Designing a minibinder against a VanZ-like protein

The target is a VanZ-like domain-containing protein from Armatimonadota, possibly just one domain of it. Its sequence is: MATDSPGGSGRADRCRYVRSGESTQASGRSGRLMRWLPAALWGAMLVLIFYFSSQAGSPENSAGWIRAFLAKFAPALAERITEEQLHLLNYLFRKTGHGTGYFLLTLLGYWAFRASFGMEHARALRWAAATSLMRAIVDEIHQAFVPGRTGTPVDVMIDAVGMTLAMWLIRRRSPGKPP

The site combines an extended pair of strands near the target's N-terminus, arginine-rich helices and the C-terminal tail. The starting binder has 94 residues: DDYEFKFYFFEFEDGDRVIEVFIQLDSDGNFRADLDIAEGDDPYYFELFATNAKPGQTLTREWELDDDRTVLLLVTLNEDGTATVEVDIWPNNQ

Predicted structure:
């Protein structure tokens, strides 16, 4: 609580907060792992997106995942669902996956560039956006060479929406200006 | 085997003002501090970066909190491995 009186020695300090504390620390290999954990999570997300952009993430396979989920958690619905309803559900699932995937990729990228690579806010944001965009372009190219997969402009636009939402959330926390 | 990676976290509550300081430091001297100040619904965020940070060193920076106030962050890296954080907020000289 500030207790300064008016008319002190020029510029009065109204609020001062002081505290000492210990670190949480890790040494040797564990220390290197802790520093690089955000980058490792980002890398894992990149691998995950690649996995789902391959044959493993085909419309046929994702429809199978939906059927398996329904059979386990809602078996009555699983028996009654029509192919048209499953097609729609699979379509929505896949579009949501694209947006969510790139939303999370961009957030993890920002965190990795901040915490692992030591970048300031604006630089980390730019690199997170650039690498997410690059990944989306590479993913589109990669899908052209995967049997049964075809990249579409709609998927890239949904990826861009996910990226943009992440960037918007990050920008809301803009750093203050130096004096 | 000599590498160390450290985190420090400090929180101050003073009415509707909540101050959080997160510090990341490694044995190579790479230092990063994030200063978050919330006053009710008004968020403020500041960064302090340094290289070659060493025990015994004091790292400090000032920012405009808003048009009328200045904030200072001062971090002292103590020889015993602790850190001392000071956050000062004062009205600009008018």
């Amino acid at each position: 609580m500030a207790t300064d009186s008016p008319g002190g020695s020029g510029r009065a300090d109204r609020c001062r907060y002081v505290r000492s504390g210990e670190s949480t620390q890790a040494s040797g290999r564990s220390g290197r792992l802790m520093r690089w954990l955000p980058a490792a999570l980002w890398g894992a997300m990149l691998v995950l997106i690649f996995y789902f952009s391959s044959q493993a993430g085909s419309p046929e396979n994702s429809a199978g995942w939906i059927r398996a989920f329904l059979a386990k958690f809602a078996p009555a619905l699983a028996e009654r669902i029509t192919e048209e309803q499953l097609h729609l559900l699979n379509y929505l699932f896949r579009k949501t996956g694209h947006g969510t995937g790139y939303f999370l990729l961009t957030l993890l990228g920002y965190w990795a560039f901040r915490a692992s690579f030591g970048m300031e806010h604006a630089r980390a944001l730019r690199w997170a956006a650039a690498t997410s965009l690059m990944r989306a372009i590479v993913d589109e190219i990669h899908q052209a060479f995967v049997p049964g997969r075809t990249g579409t402009p709609v998927d890239v636009m949904i990826d861009a929406v996910g990226m943009t939402l992440a960037m918007w959330l990050i920008r809301r926390r803009s750093p203050g200006k130096p004096p | 085997d000599d590498y160390e990676f450290k985190f420090y976290f400090f929180e101050f509550e003073d009415g509707d003002r909540v101050i959080e300081v997160f510090i990341q430091l490694d044995s190579d001297g790479n230092f990063r501090a994030d200063l978050d100040i919330a006053e009710g619904d008004d968020p403020y965020y500041f960064e302090l970066f340094a290289t070659n940070a060493k025990p015994g060193q004091t790292l400090t920076r000032e920012w405009e909190l808003d048009d009328d106030r200045t904030v200072l962050l001062l971090v002292t890296l103590n020889e015993d491995g602790t850190a001392t954080v000071e956050v000062d907020i004062w009205p600009n000289n008018q």

Every structure and binding effect described here, however plausible, is a computed prediction rather than a measurement. Each round edits the working design, the best binder so far, and is judged against it.

Round 1 changes lysine 6 to asparagine and threonine 51 to arginine, and the binder is predicted to bind more tightly. On the binder's first strand, Lys6 only rests against target Ser23 and Gln25, whereas the short amide of Asn6 hydrogen-bonds to both. On the fourth strand, Thr51 has no steady partner, and Arg51 comes near the like-charged target Arg123. The new hydrogen bonds seem the likelier benefit, though neither edit is tested alone. Both enter the working design.

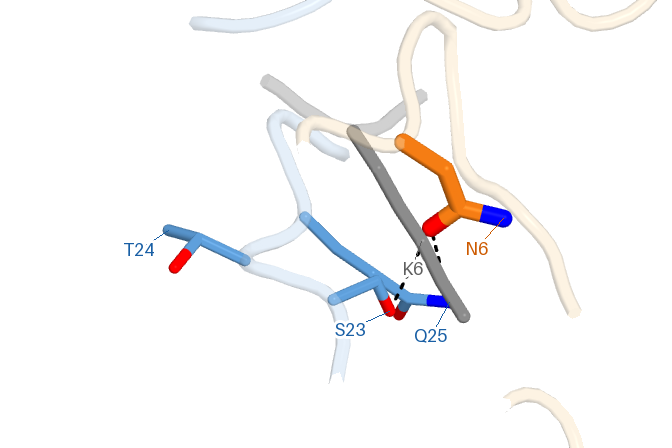
Lysine 6 to asparagine beside target Ser23, Thr24 and Gln25, with the old side chain gray, the new one orange and target residues blue. These views use one predicted model apiece and draw its polar contacts as dashes; the text counts only contacts that most of the models share.

Round 2 changes tyrosine 8 to phenylalanine and asparagine 30 to methionine, and predicted affinity diminishes. Phe8 lacks the hydroxyl but still lies against target Glu22 and Ser23. On the third strand, Met30 keeps the contact with target Gly118 and adds Arg35. Binder Glu4 loses its backbone bond to target Ala26, but the edited residues' own contacts do not explain the decline. Neither edit is kept.

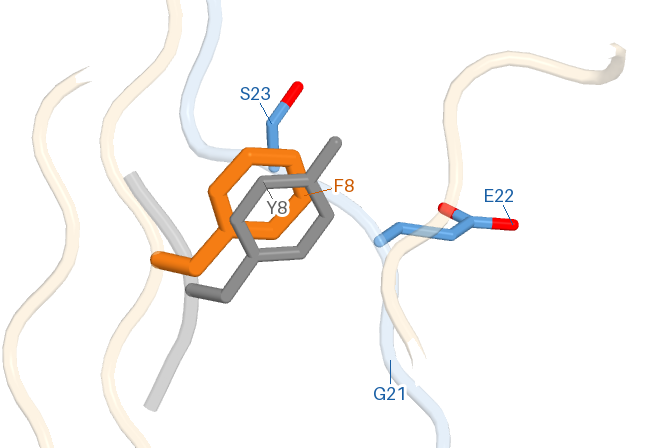
Tyrosine 8 to phenylalanine, near target Gly21, Glu22 and Ser23.

Round 3 changes glutamate 4 to aspartate and arginine 32 to tyrosine, and modelled binding deteriorates sharply. Glu4 has a backbone bond to target Ala26 and a salt bridge to Arg35; the shorter Asp4 meets target Gln25 and Ser27 instead. Binder Tyr32 stays against target Arg114 and removes a like-charge pairing, which would ordinarily help. The cause is unresolved, and both edits are dropped.

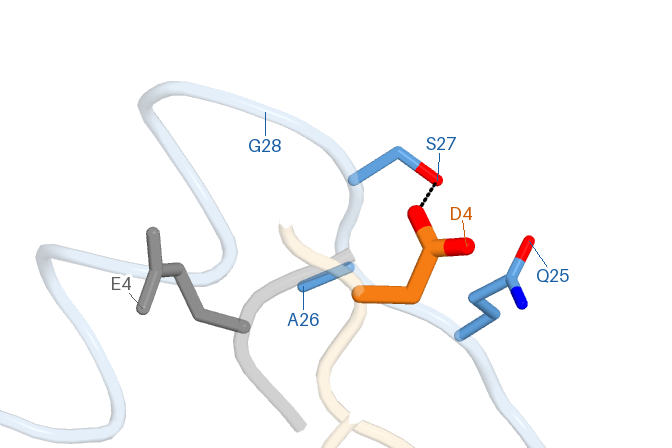
Glutamate 4 to aspartate near target Gln25, Ala26, Ser27 and Gly28, with the old binder laid onto the new pose.

Round 4 changes glutamate 4 to threonine, phenylalanine 5 to leucine, glutamate 11 to arginine and asparagine 30 to methionine. This binder is expected to hold the target more tightly. Thr4, a residue well suited to strands, touches target Gln25 and gives up Glu4's bonds, so losing those is unlikely to explain round 3 alone. Leu5 keeps the backbone bond to target Ala26 and the nonpolar contact with Met34 and Arg35. Binder Arg11 retains a backbone bond to target Arg19, and Met30 again reaches Arg35.

Nearby, binder Asp1 gains a salt bridge with target Arg32, and binder Tyr3 a backbone bond with Gly28. A better-seated N-terminus may help, although round 3 gains these bonds too. All four edits are carried forward, sharing the credit.

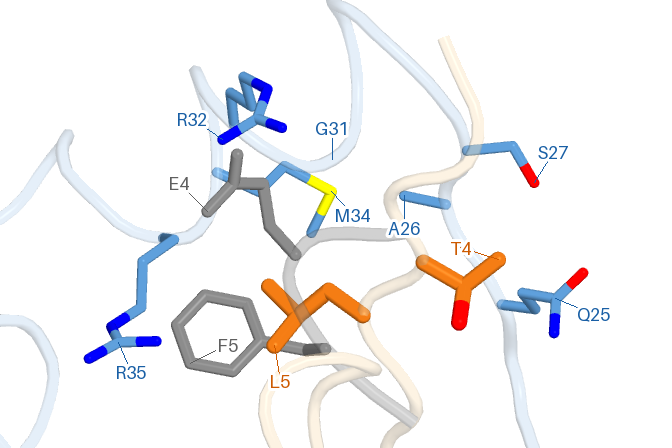
Phenylalanine 5 to leucine and glutamate 4 to threonine, with target Gln25, Ala26, Ser27, Gly31, Arg32, Met34 and Arg35.

Round 5 changes tyrosine 8 to asparagine, methionine 30 to tyrosine, glutamate 47 to histidine and proline 91 to lysine. Predicted affinity falls steeply, and the binder cannot be placed reliably. In the working design, Tyr8 covers target Glu22 and Ser23, Met30 touches Arg35 and Gly118, and Pro91 touches Asp13. Binder Glu47 forms a salt bridge with target Arg114, which a mostly neutral histidine would probably forfeit. Any of the four could be responsible, and none is kept.

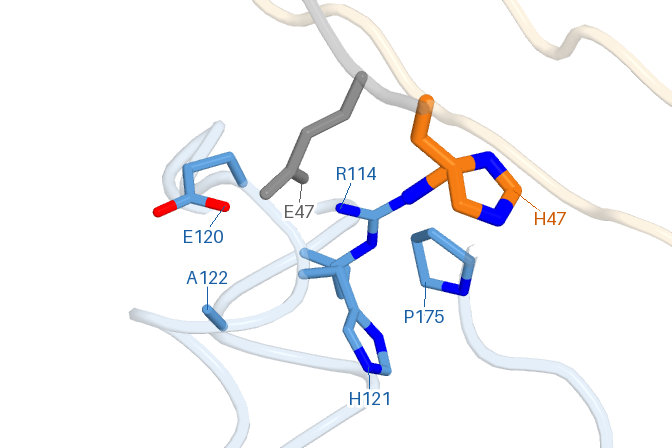
Glutamate 47 to histidine, with target Arg114, Glu120, His121, Ala122 and Pro175.

Round 6 changes aspartate 14 to lysine and tyrosine 45 to glutamate, and computed binding deteriorates. Asp14 forms a salt bridge with target Arg11 and a hydrogen bond with Tyr17; Lys14, with the opposite charge, loses both. Tyr45 bonds to target Arg114 and the Gly176 backbone. Glu45 trades these for a salt bridge to target Arg173, while binder Asp36 loses its own. The exchange appears unprofitable, and the working design stands.

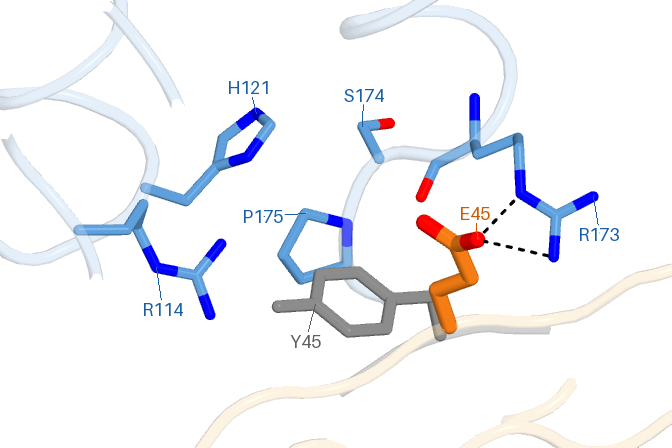
Tyrosine 45 to glutamate, among target Arg114, His121, Arg173, Ser174 and Pro175.

Round 7 changes tyrosine 3 to phenylalanine, asparagine 6 to leucine, phenylalanine 12 to arginine and glutamate 13 to aspartate. The binder is predicted to bind far more loosely, with no trustworthy placement. In the working design, Tyr3 rests on target Gly31 and Arg32, while Glu13 has no steady partner. Leucine cannot make Asn6's side-chain hydrogen bonds, and arginine puts positive charge where Phe12 lies against target Tyr17, Val18 and Arg19. These two are plausible culprits, but all four are discarded.

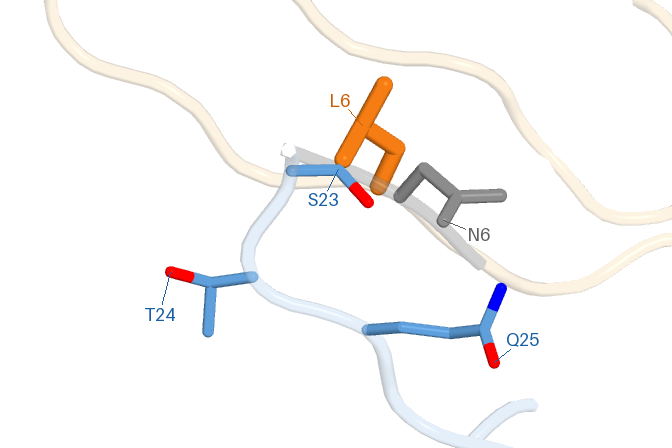
Asparagine 6 to leucine near target Ser23, Thr24 and Gln25, with the variant laid onto the earlier design's pose.

Round 8 changes tyrosine 8 to tryptophan and glutamate 62 to aspartate, and expected affinity diminishes. Trp8 still covers target Glu22 and Ser23 and adds a hydrogen bond to the Gly21 backbone. On the fifth strand, Asp62 sits more firmly against target Pro179. Binder Gln24 loses its bond to the target Ala115 backbone, but otherwise the contacts offer little explanation. Both edits are dropped.

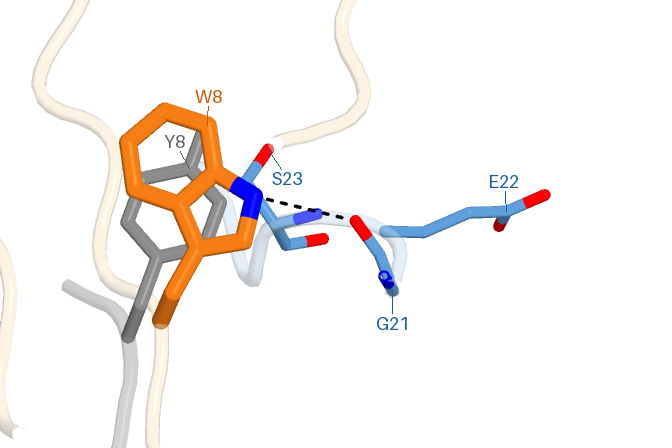
Tyrosine 8 to tryptophan, beside target Gly21, Glu22 and Ser23.

Round 9 changes leucine 5 to proline and glutamine 24 to glutamate, and predicted binding deteriorates greatly. Proline has no backbone NH, and Pro5 loses both the strand pairing with target Ala26 and the contact with Met34 and Arg35. On the second strand, Glu24 lacks the amide donor and loses Gln24's bond to the target Ala115 backbone. Binder Asp1 and Tyr3 also lose bonds, suggesting a frayed strand end. Neither edit survives.

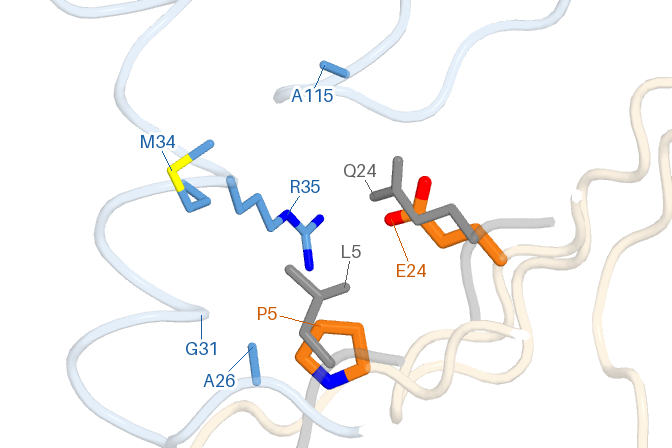
Leucine 5 to proline and glutamine 24 to glutamate, with target Ala26, Gly31, Met34, Arg35 and Ala115.

Round 10 changes aspartate 1 to glutamine and arginine 32 to threonine, and the modelled binder holds on more loosely. Neutral Gln1 loses the salt bridge to target Arg32 and only grazes Gly28. Binder Thr32 escapes the like charge of target Arg114 but loses contact with Ala115. Both replacements at binder position 32 accompany declines, so its arginine may be more useful than its charge suggests. The working design is unchanged.

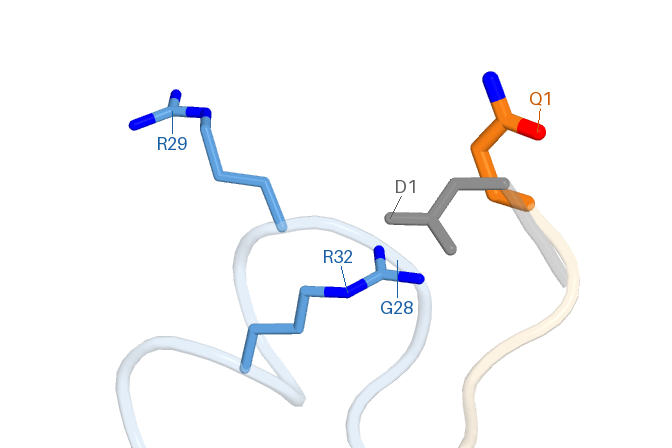
Aspartate 1 to glutamine, near target Gly28, Arg29 and Arg32.

Round 11 changes tyrosine 3 to aspartate, arginine 11 to tryptophan, glutamate 64 to tyrosine and aspartate 67 to glutamate. Computed affinity diminishes. Asp3 gains a salt bridge to target Arg32, but binder Asp1 loses its own, and the ring's contact with target Gly31 goes. Trp11 keeps the backbone bond to target Arg19, Tyr64 pairs with the target Lys177 backbone, and position 67 remains without a partner. The salt bridge seems merely relocated, and nothing is kept.

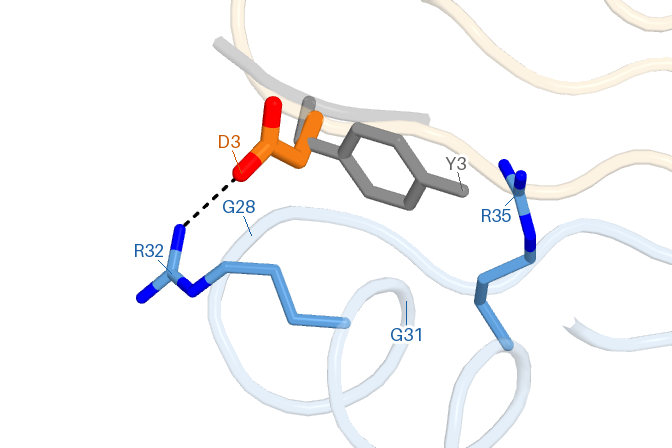
Tyrosine 3 to aspartate, with target Gly28, Gly31, Arg32 and Arg35.

Round 12 changes phenylalanine 7 to tryptophan, glutamate 13 to aspartate, phenylalanine 49 to leucine and arginine 51 to glutamate. Predicted binding holds about steady. Trp7 keeps its backbone bond to target Thr24 and spreads from Met34 onto Thr24 and Ala26. The smaller Leu49 loses target Arg114, Gly118 and Met119, retaining Glu120. Glu51 loses the bond Arg51 now makes to the target Gly118 backbone, and position 13 still has no steady contact. Gains and losses may cancel, and the working design stays.

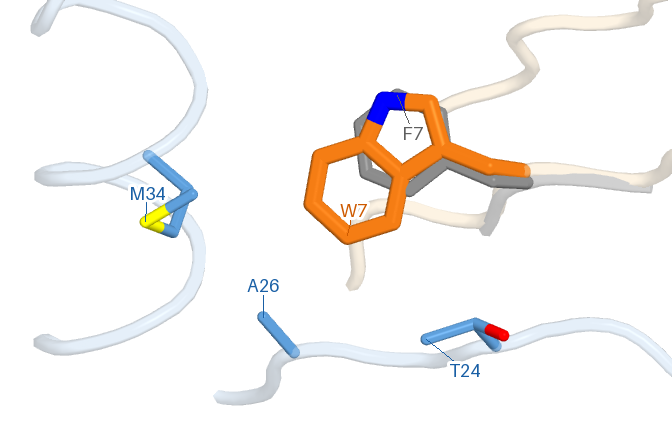
Phenylalanine 7 to tryptophan, beside target Thr24, Ala26 and Met34.

Round 13 changes phenylalanine 7 to tryptophan and aspartate 26 to glutamate, and the binder is predicted to bind more loosely. Trp7 makes the same contacts as in round 12. The longer Glu26 keeps the salt bridge to target Arg35 and now leans against it, while binder Met30 loses that neighbor. Crowding around Arg35 is possible, though a cost from Trp7 cannot be excluded. Both are dropped.

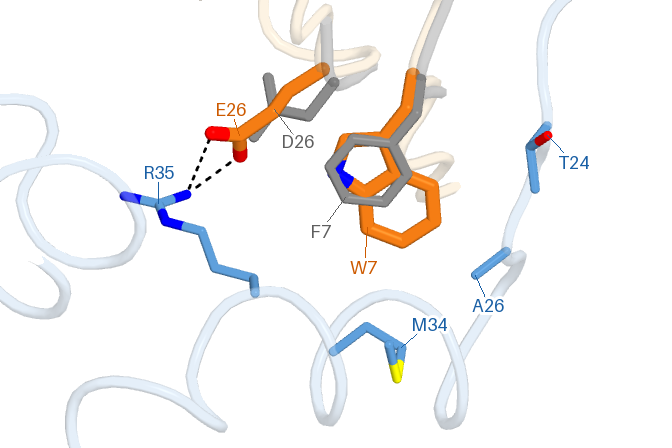
Phenylalanine 7 to tryptophan and aspartate 26 to glutamate, with target Thr24, Ala26, Met34 and Arg35.

Round 14 changes phenylalanine 46 to valine and alanine 83 to isoleucine, and expected affinity is roughly retained. Val46 loses the ring's contact with target Gly176, apparently at little cost. On the seventh strand, Ile83 keeps Ala83's backbone bond to target Gly21, which needs no particular side chain. Neither edit is adopted.

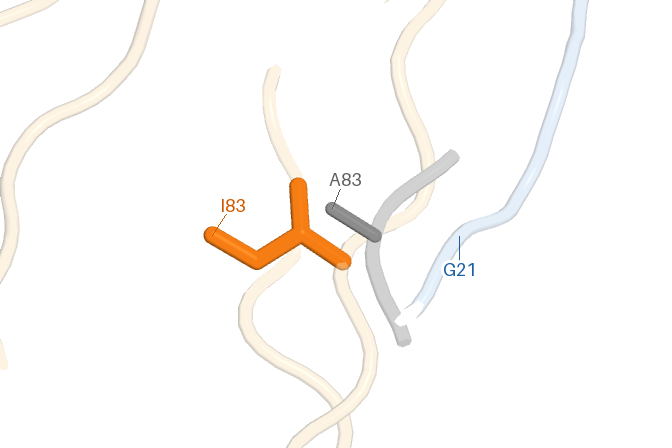
Alanine 83 to isoleucine, next to target Gly21.

Round 15 changes arginine 11 to phenylalanine and valine 87 to glutamate. Modelled binding deteriorates severely, leaving no dependable complex. In the working design, binder Arg11 bonds to target Arg19 through backbone, whereas Val87 both pairs with target Tyr17 and rests against it. Putting a charge into that nonpolar contact is the likelier problem, though it is not isolated. Both edits are rejected.

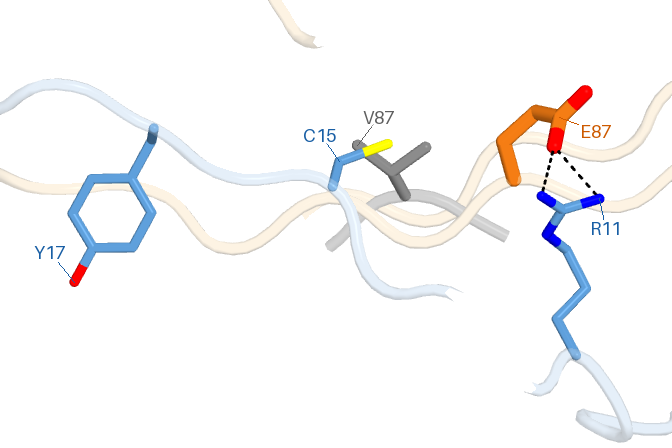
Valine 87 to glutamate, with target Arg11, Cys15 and Tyr17.

Round 16 changes arginine 17 to serine and phenylalanine 49 to methionine, and the binder is predicted to bind much as before. The short Ser17 loses binder Arg17's hydrogen bond and contact with target Tyr17. Met49, like Leu49 earlier, touches only target Glu120. The lost contacts appear dispensable, but the edits bring no gain and are not kept.

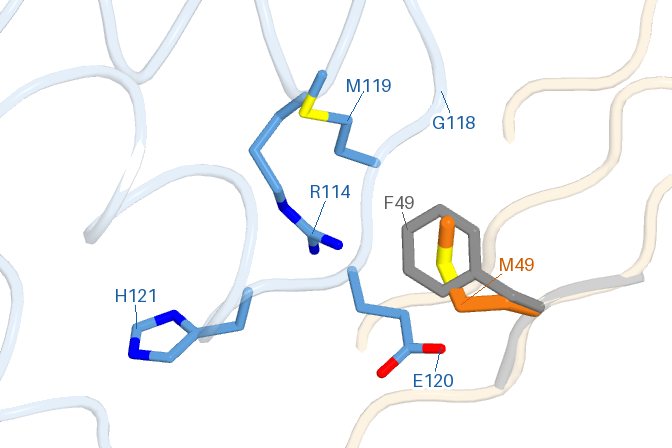
Phenylalanine 49 to methionine, near target Arg114, Gly118, Met119, Glu120 and His121.

Round 17 changes phenylalanine 12 to tyrosine and isoleucine 89 to threonine, and computed affinity is essentially retained. Tyr12 keeps a ring against target Tyr17 and Arg19, although contact with Val18 lapses, as does binder Val87's side-chain contact with Tyr17. Thr89, branched like isoleucine, preserves the backbone bond to target Cys15. Conserved shapes probably explain the tolerance, and the working design stands.

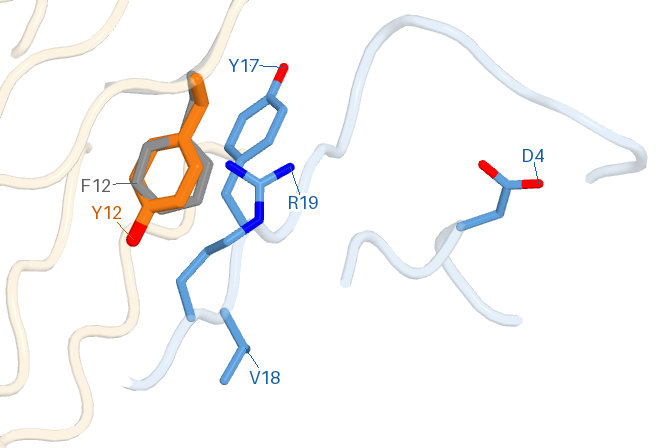
Phenylalanine 12 to tyrosine, with target Asp4, Tyr17, Val18 and Arg19.

The best design is the one from round 4, carrying Thr4, Leu5, Asn6, Arg11, Met30 and Arg51. It has a confidently modelled interface and is predicted to bind far better than the start. Its sequence is: DDYTLNFYFFRFEDGDRVIEVFIQLDSDGMFRADLDIAEGDDPYYFELFARNAKPGQTLTREWELDDDRTVLLLVTLNEDGTATVEVDIWPNNQ

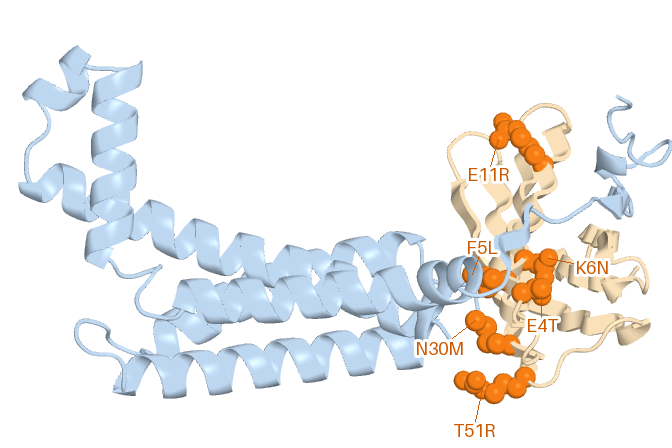
The final complex, with the target pale blue, the binder pale orange and side chains that differ from the start as orange spheres.

Because the edits always come in groups, advice on single positions is inference. The predictions favor a binder whose first and seventh strands pair with the target's backbone, through binder positions 3, 5, 7, 83, 85, 87 and 89. They favor nonpolar side chains at binder positions 5 and 7 against target Met34, a small hydrogen-bonding residue at 6, and a ring at 12 with an uncharged residue at 87 beside target Tyr17. The target's arginines are best met by acids at binder positions 1, 14, 26 and 47. Binder Tyr3, Tyr8, Gln24, Arg32 and Tyr45 are worth keeping, while positions 17, 46, 49, 83 and 89 look more forgiving.

The predictions argue against proline in a pairing strand, charges in nonpolar contacts, and removing acids that already meet arginines. They also caution against adding an acid that merely takes over another's salt bridge, or assuming that a larger ring with more contacts will raise predicted affinity.